# Substitutions in a minibinder against a Kingella acetyltransferase

The target was [ribosomal protein bS18]-alanine N-acetyltransferase from Kingella.

Target sequence: MIQIRELLPEETAQLAQLEAKNHPSPWSEAHFKAACTSSHDTVWLLQVHQEWAAWMVWQHVCGEIELHLITTAAEHRRQGLAGRLLQALEKAACTLNAQRILLEVRASNTAAQQLYHKHGFVQIATRKNYYGGTEDAWIMEKLC

Starting binder sequence: MKEVPLSEAMKLIKELEGLDVEINERELPDYVTIKIVFPDGSYLSLRYASNNPEHAEVEPLEATAKPRFKFEGDSLVYRR

Predicted complex (target, then binder):
Amino acid sequence: MIQIRELLPEETAQLAQLEAKNHPSPWSEAHFKAACTSSHDTVWLLQVHQEWAAWMVWQHVCGEIELHLITTAAEHRRQGLAGRLLQALEKAACTLNAQRILLEVRASNTAAQQLYHKHGFVQIATRKNYYGGTEDAWIMEKLC
Amino acid sequence: MKEVPLSEAMKLIKELEGLDVEINERELPDYVTIKIVFPDGSYLSLRYASNNPEHAEVEPLEATAKPRFKFEGDSLVYRR
């Protein structure tokens, strides 16, 4: 059973530990706490039964949604869980009447780029040396 | 989005601090994102890399047909 819910504020340490194992630029507990205390940010947790399998952080300000983080735990990858989170985000964007969703993705992350293309995102820019000063980012956009 | 020198983006933010705006800044592992929201719902979206910030990407989003922002070359100018 797959369930998506908001992360509870007391769960930030646990999520940060999982994030550190599963992301090349992991969010810290402080980053998750800041998101949980912001009126503009949402932290989603996707559970497969009771297991924490994927998570997403996104921000909504006026007509713009920014996808700040999407991570799938290594043992749960390639099962469409990131896609389930994106579908939920697309529904939230519709409910909020957002004009677009923006994100950044490493130029080397072809799996994520393909997933975003499948969901109607298009590349609108490249930022040279964005990640760590050495790797380019794609800026991608989905109009709503 | 338009790429501008970070120094120009910071000048703009400085000009806006005296106005009735909401500033939402988030520092993420790889970049900083800033949203500046005006009372009419217009906003300025800006972002720059945390580790080597030479340029920022800036985009004004206008809630009305009368723009508050204008690009003059590489400078984004706010109009009251």

All structures and binding effects described here came from computation rather than measurement.

## 1. Tyr48Met

Tyr48Met caused a large predicted loss relative to the starting design, which remained the reference. Binder Tyr48, in strand 4, had only grazed target Tyr130, yet the variant could not be placed reliably on the target. The ring may have supported the binder's own fold.

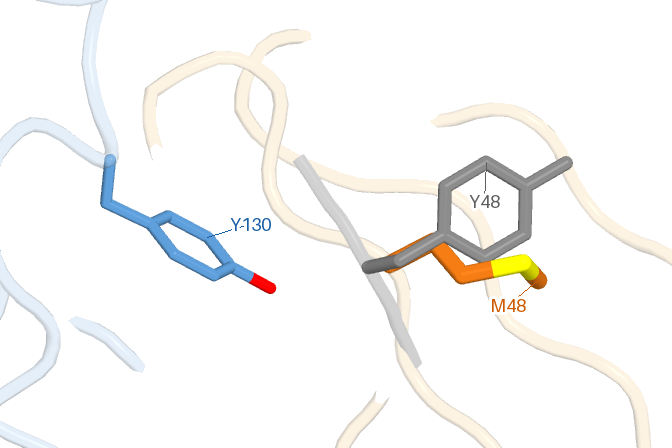
Tyr48Met near target Tyr130, overlaid on the earlier pose, with the old side chain gray, the new one orange and target residues blue. These views use one predicted model apiece and draw its polar contacts as dashes; the discussion ignores those that don't recur across predictions.

## 2. Glu59Val

Glu59Val gave a predicted loss and was dropped. In binder strand 5, Glu59 had formed a salt bridge with target Arg100, which the short, nonpolar valine scarcely reached. Hydrogen bonds from binder Asn24 to target His40 and binder Thr33 to target Glu66 also disappeared.

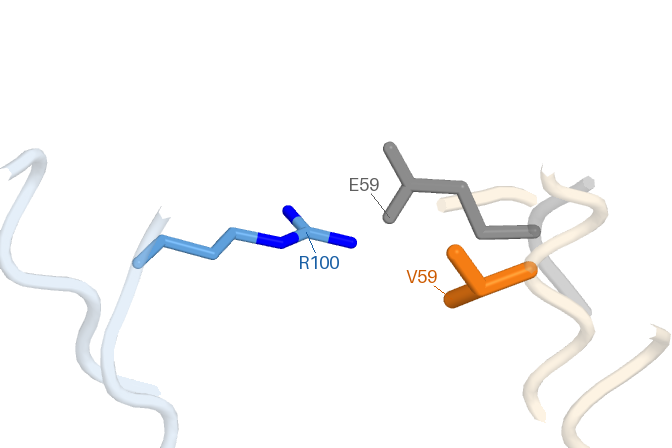
Glu59Val beside target Arg100.

## 3. Ala49Tyr

A large predicted loss ruled out Ala49Tyr. Binder Ala49, in strand 4, had rested against target Tyr130, whereas the variant had no dependable binding pose. The site probably had room for a methyl group but not an aromatic ring.

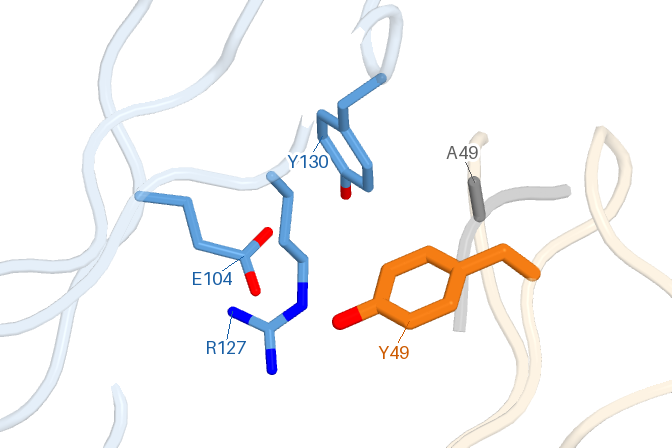
Ala49Tyr with target Glu104, Arg127 and Tyr130.

## 4. Glu3Asp

Glu3Asp left predicted binding essentially unchanged and was not kept. The shorter acid in binder strand 1 still lay against target Arg127 but lost glutamate's salt bridge to it, suggesting that this charge pair contributed little.

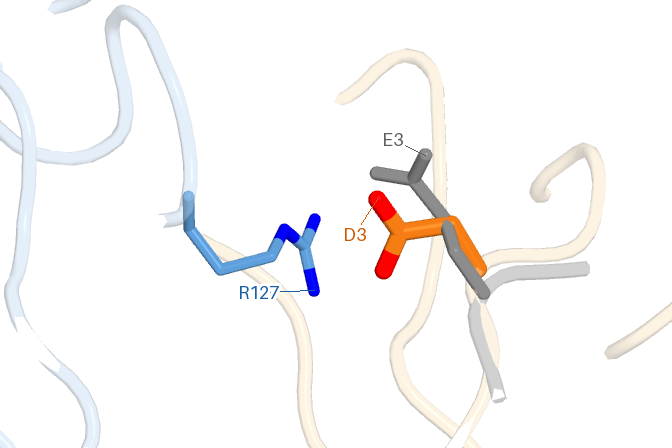
Glu3Asp beside target Arg127.

## 5. Tyr43Leu

Tyr43Leu produced a predicted gain and became the reference. Binder Tyr43, in strand 4, had contacted target Cys62 and Glu64 and hydrogen-bonded to the latter. Leucine kept only the packing on Glu64, which now formed a salt bridge with binder Lys35. Removing tyrosine may have freed the carboxylate for a charged partner. Elsewhere, binder Met1 met target Ile139, and binder Glu59 came near the like-charged target Glu141.

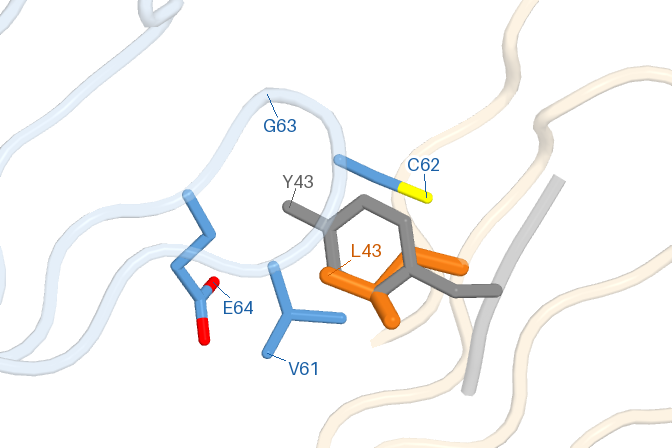
Tyr43Leu with target Val61, Cys62, Gly63 and Glu64.

## 6. Tyr31Lys

A predicted gain followed from Tyr31Lys, which was carried forward. In binder strand 3, tyrosine had leaned on target Glu104 and Tyr130. Lysine gave up the Tyr130 contact but formed salt bridges with target Glu66 and Glu104 and a hydrogen bond to target His68. A positive charge apparently suited this acidic patch, outweighing the lost hydrogen bond between binder Thr33 and target Glu66.

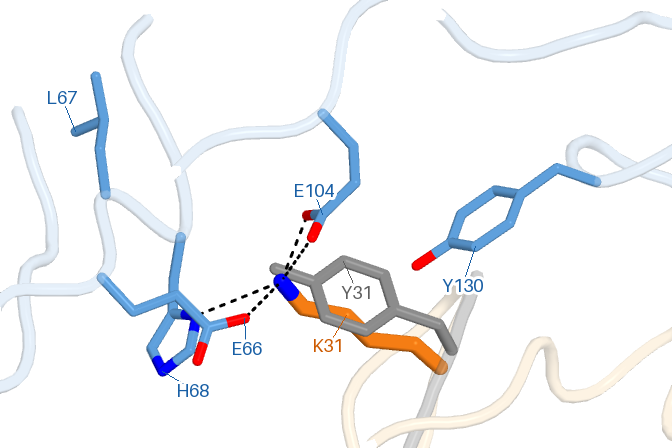
Tyr31Lys with target Glu66, Leu67, His68, Glu104 and Tyr130.

## 7. Glu3Ile

Glu3Ile yielded a predicted gain and was incorporated into the reference. By this stage binder Glu3 merely packed against target Arg127, as isoleucine also did, and a nonpolar side chain may have better suited the arginine's aliphatic stem. Binder Met1 also shifted from target Leu102 to Ile124, while binder Lys31 and Arg47 gained packing on target His68 and Glu66, respectively.

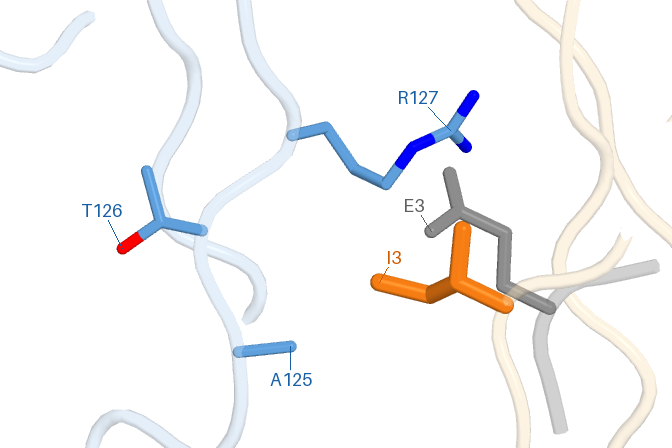
Glu3Ile with target Ala125, Thr126 and Arg127.

## 8. Leu61Arg

Predicted binding was about the same with Leu61Arg, so leucine stayed. Binder Leu61, in strand 5, had nestled against target Gly63, Glu64, Gln99 and Arg100. Arginine kept the Gln99 packing and hydrogen-bonded to that residue and the backbone of target Cys62. These polar contacts seemingly offset the reduced packing.

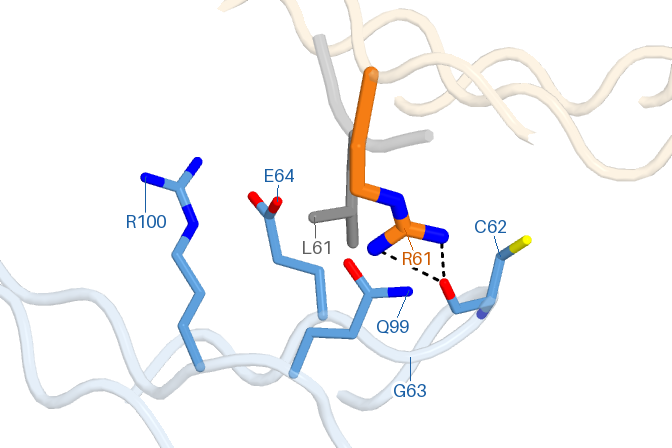
Leu61Arg with target Cys62, Gly63, Glu64, Gln99 and Arg100.

## 9. Leu61Glu

Leu61Glu led to a predicted loss and was discarded. Unlike leucine or arginine, glutamate made no persistent contact with the target. Repulsion from target Glu64 may have kept it away, leaving nothing to replace leucine's packing.

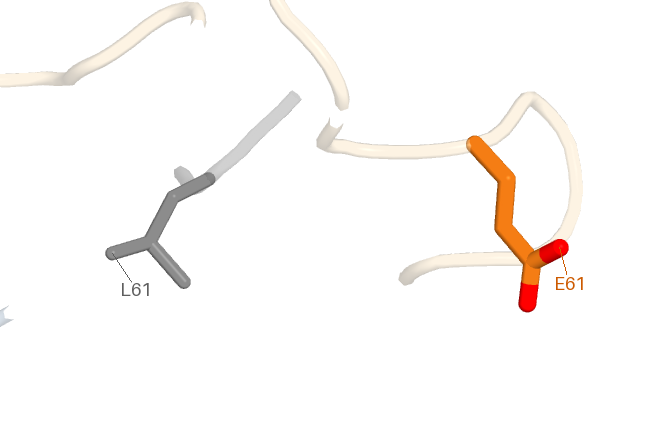
Leu61Glu, with the earlier binder overlaid on the new pose and no target residue close enough to be drawn.

## 10. Lys31Arg

Lys31Arg was neutral in the predictions and was not adopted. Arginine retained the salt bridge to target Glu104 but not that to Glu66, while packing on target Tyr130 and hydrogen-bonding to the target His68 backbone. Either basic side chain appeared to serve here.

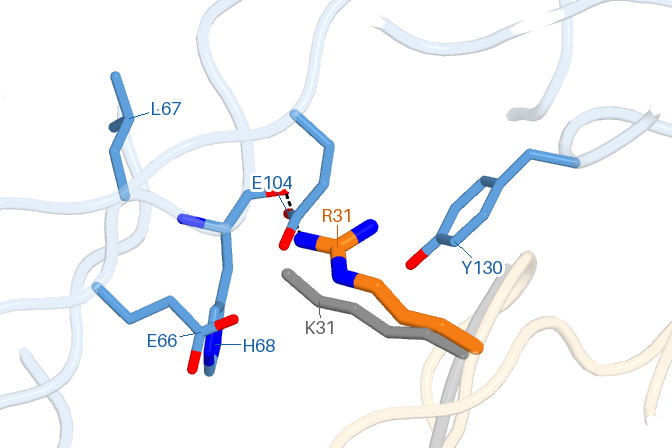
Lys31Arg with target Glu66, Leu67, His68, Glu104 and Tyr130.

## 11. Glu57Asp

Glu57Asp made no appreciable predicted difference, and the reference stood. In binder strand 5, both acids packed on target Arg127 and formed a salt bridge with it. Aspartate lost contact with target Ile139 but also avoided the like-charged target Glu104, effects that may have cancelled.

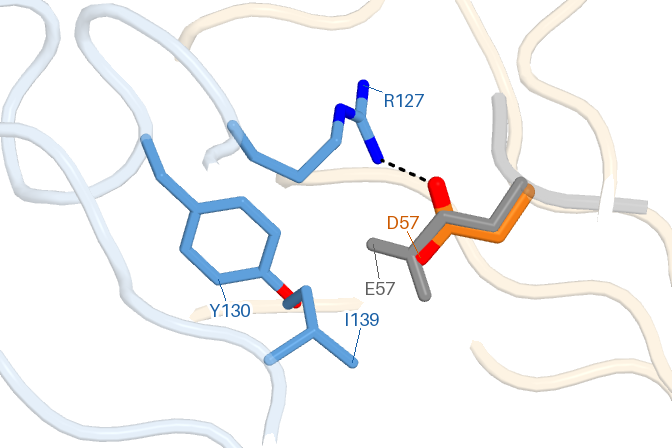
Glu57Asp with target Arg127, Tyr130 and Ile139.

## 12. Val37Asp

Val37Asp incurred a predicted loss and was set aside. Both side chains, in binder strand 3, touched target Cys62, and binder Arg47 lost its packing on target Glu66. The contacts explained little, although pressing a carboxylate against a largely nonpolar cysteine probably carried a desolvation cost.

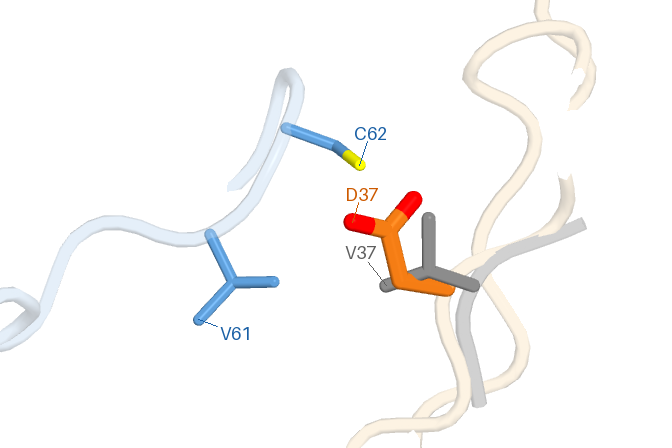
Val37Asp with target Val61 and Cys62.

## 13. Asn24Ile/Glu59Gln

Asn24Ile/Glu59Gln brought a large predicted gain, and both substitutions entered the reference. In binder strand 2, Asn24 had made only marginal contact with target His40, whereas isoleucine packed on target His40 and Val61.

Binder Glu59 had paired with target Arg100 but sat near target Glu64 and Glu141. Glutamine gave up the salt bridge, kept the packing and backbone hydrogen bond to Arg100, reached target Leu102 and hydrogen-bonded to Glu141. It plausibly relieved repulsion while preserving the length and polarity that valine lacked. Elsewhere, binder Lys35 gained a hydrogen bond to the target's own Gln59, and binder Lys31 lost contact with target His68. Neither substitution was tested alone, so their contributions could not be separated.

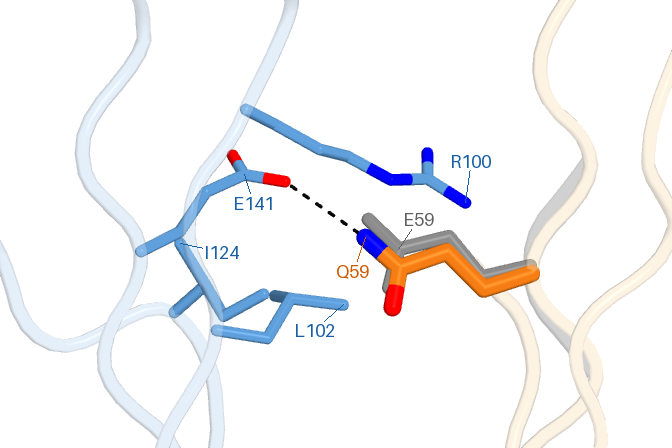
Glu59Gln with target Arg100, Leu102, Ile124 and Glu141.

## 14. Leu61Gly

With Leu61Gly the predicted loss was large, and leucine was retained. Glycine hardly contacted target Glu64 and Arg100, and Glu64 also lost its salt bridge with binder Lys35 and its hydrogen bond with binder Ser45. Removing the side chain probably left a gap and may have loosened the strand.

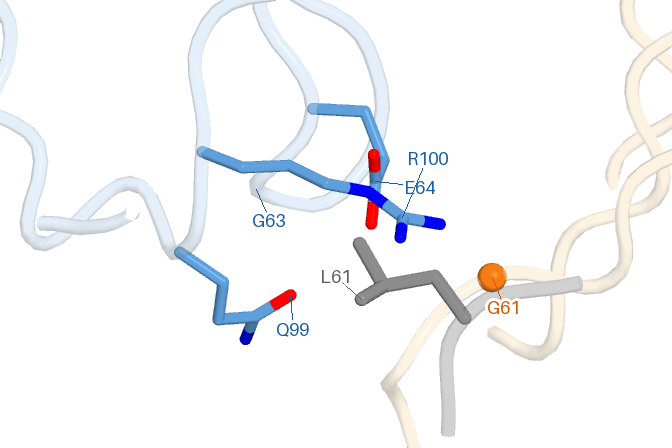
Leu61Gly with target Gly63, Glu64, Gln99 and Arg100.

## 15. Asp30Glu

Asp30Glu left the prediction largely unaltered and was not retained. At this binder loop position, both acids hydrogen-bonded to target Ser25 and packed on target Tyr131. The longer glutamate added packing on Ser25 and a salt bridge to target Arg106, without evident benefit.

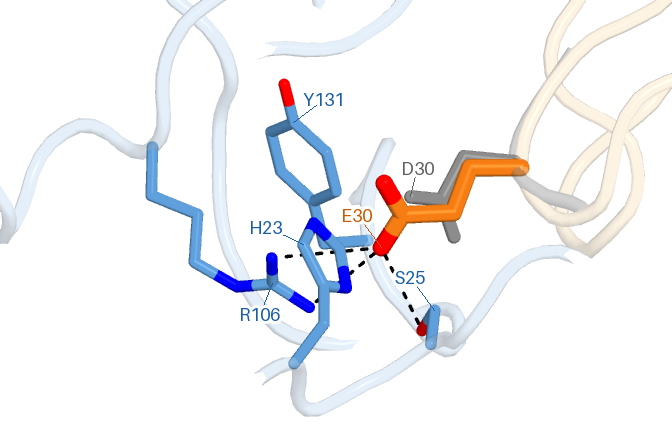
Asp30Glu with target His23, Ser25, Arg106 and Tyr131.

## 16. Ser45Ile

Ser45Ile resulted in a predicted loss and was not kept. In binder strand 4, isoleucine replaced serine's hydrogen bond to target Glu64 with packing alone. The salt bridge from binder Lys35 to that glutamate vanished, as did the backbone hydrogen bond between binder Gln59 and target Arg100. The bulkier, nonpolar group likely disturbed this polar network.

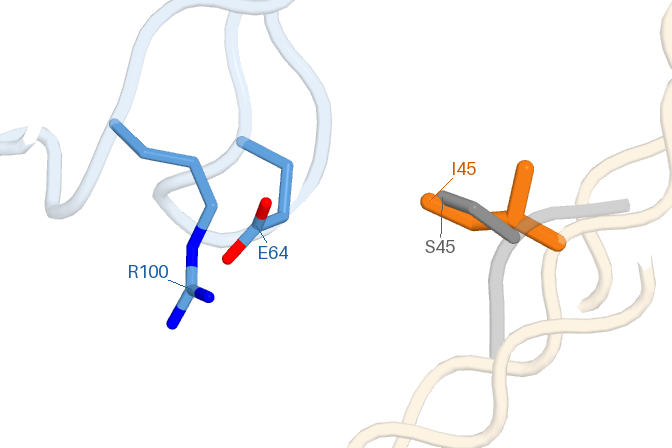
Ser45Ile with target Glu64 and Arg100.

## Final design and target preferences

The best design carried Glu3Ile/Asn24Ile/Tyr31Lys/Tyr43Leu/Glu59Gln. It showed a large predicted gain over the start and a confidently modelled interface.

Final binder sequence: MKIVPLSEAMKLIKELEGLDVEIIERELPDKVTIKIVFPDGSLLSLRYASNNPEHAEVQPLEATAKPRFKFEGDSLVYRR

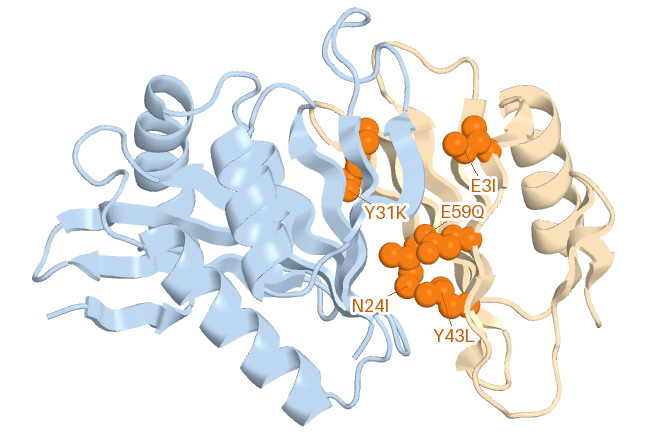
The final complex, with the target pale blue, the binder pale orange and side chains differing from the start shown as orange spheres.

The predictions favored basic and polar partners for the target's acidic strand residues: lysine or arginine at binder position 31 facing Glu104, and Ser45 beside Glu64. Binder Lys35 and Arg47, never varied, supplied further salt bridges to this patch. Either acid served at binder positions 30 and 57, near target Ser25 and Arg127, respectively.

Around these contacts, the predictions favored aliphatic side chains at binder positions 3, 37 and 43, against target Arg127, Cys62 and Glu64, respectively. Binder position 61 needed a side chain that engaged the target loops around Gly63 and Gln99, either leucine or arginine. Binder Ile24, on target His40 and Val61, and the neutral Gln59, between target Arg100 and Glu141, were supported only as a pair.

On the binder, the predictions argued against acids at 37 or 61, valine at 59 and isoleucine at 45. The largest predicted losses came from glycine at 61, tyrosine in place of the small Ala49, and methionine in place of Tyr48, despite that residue's minimal contact with the target.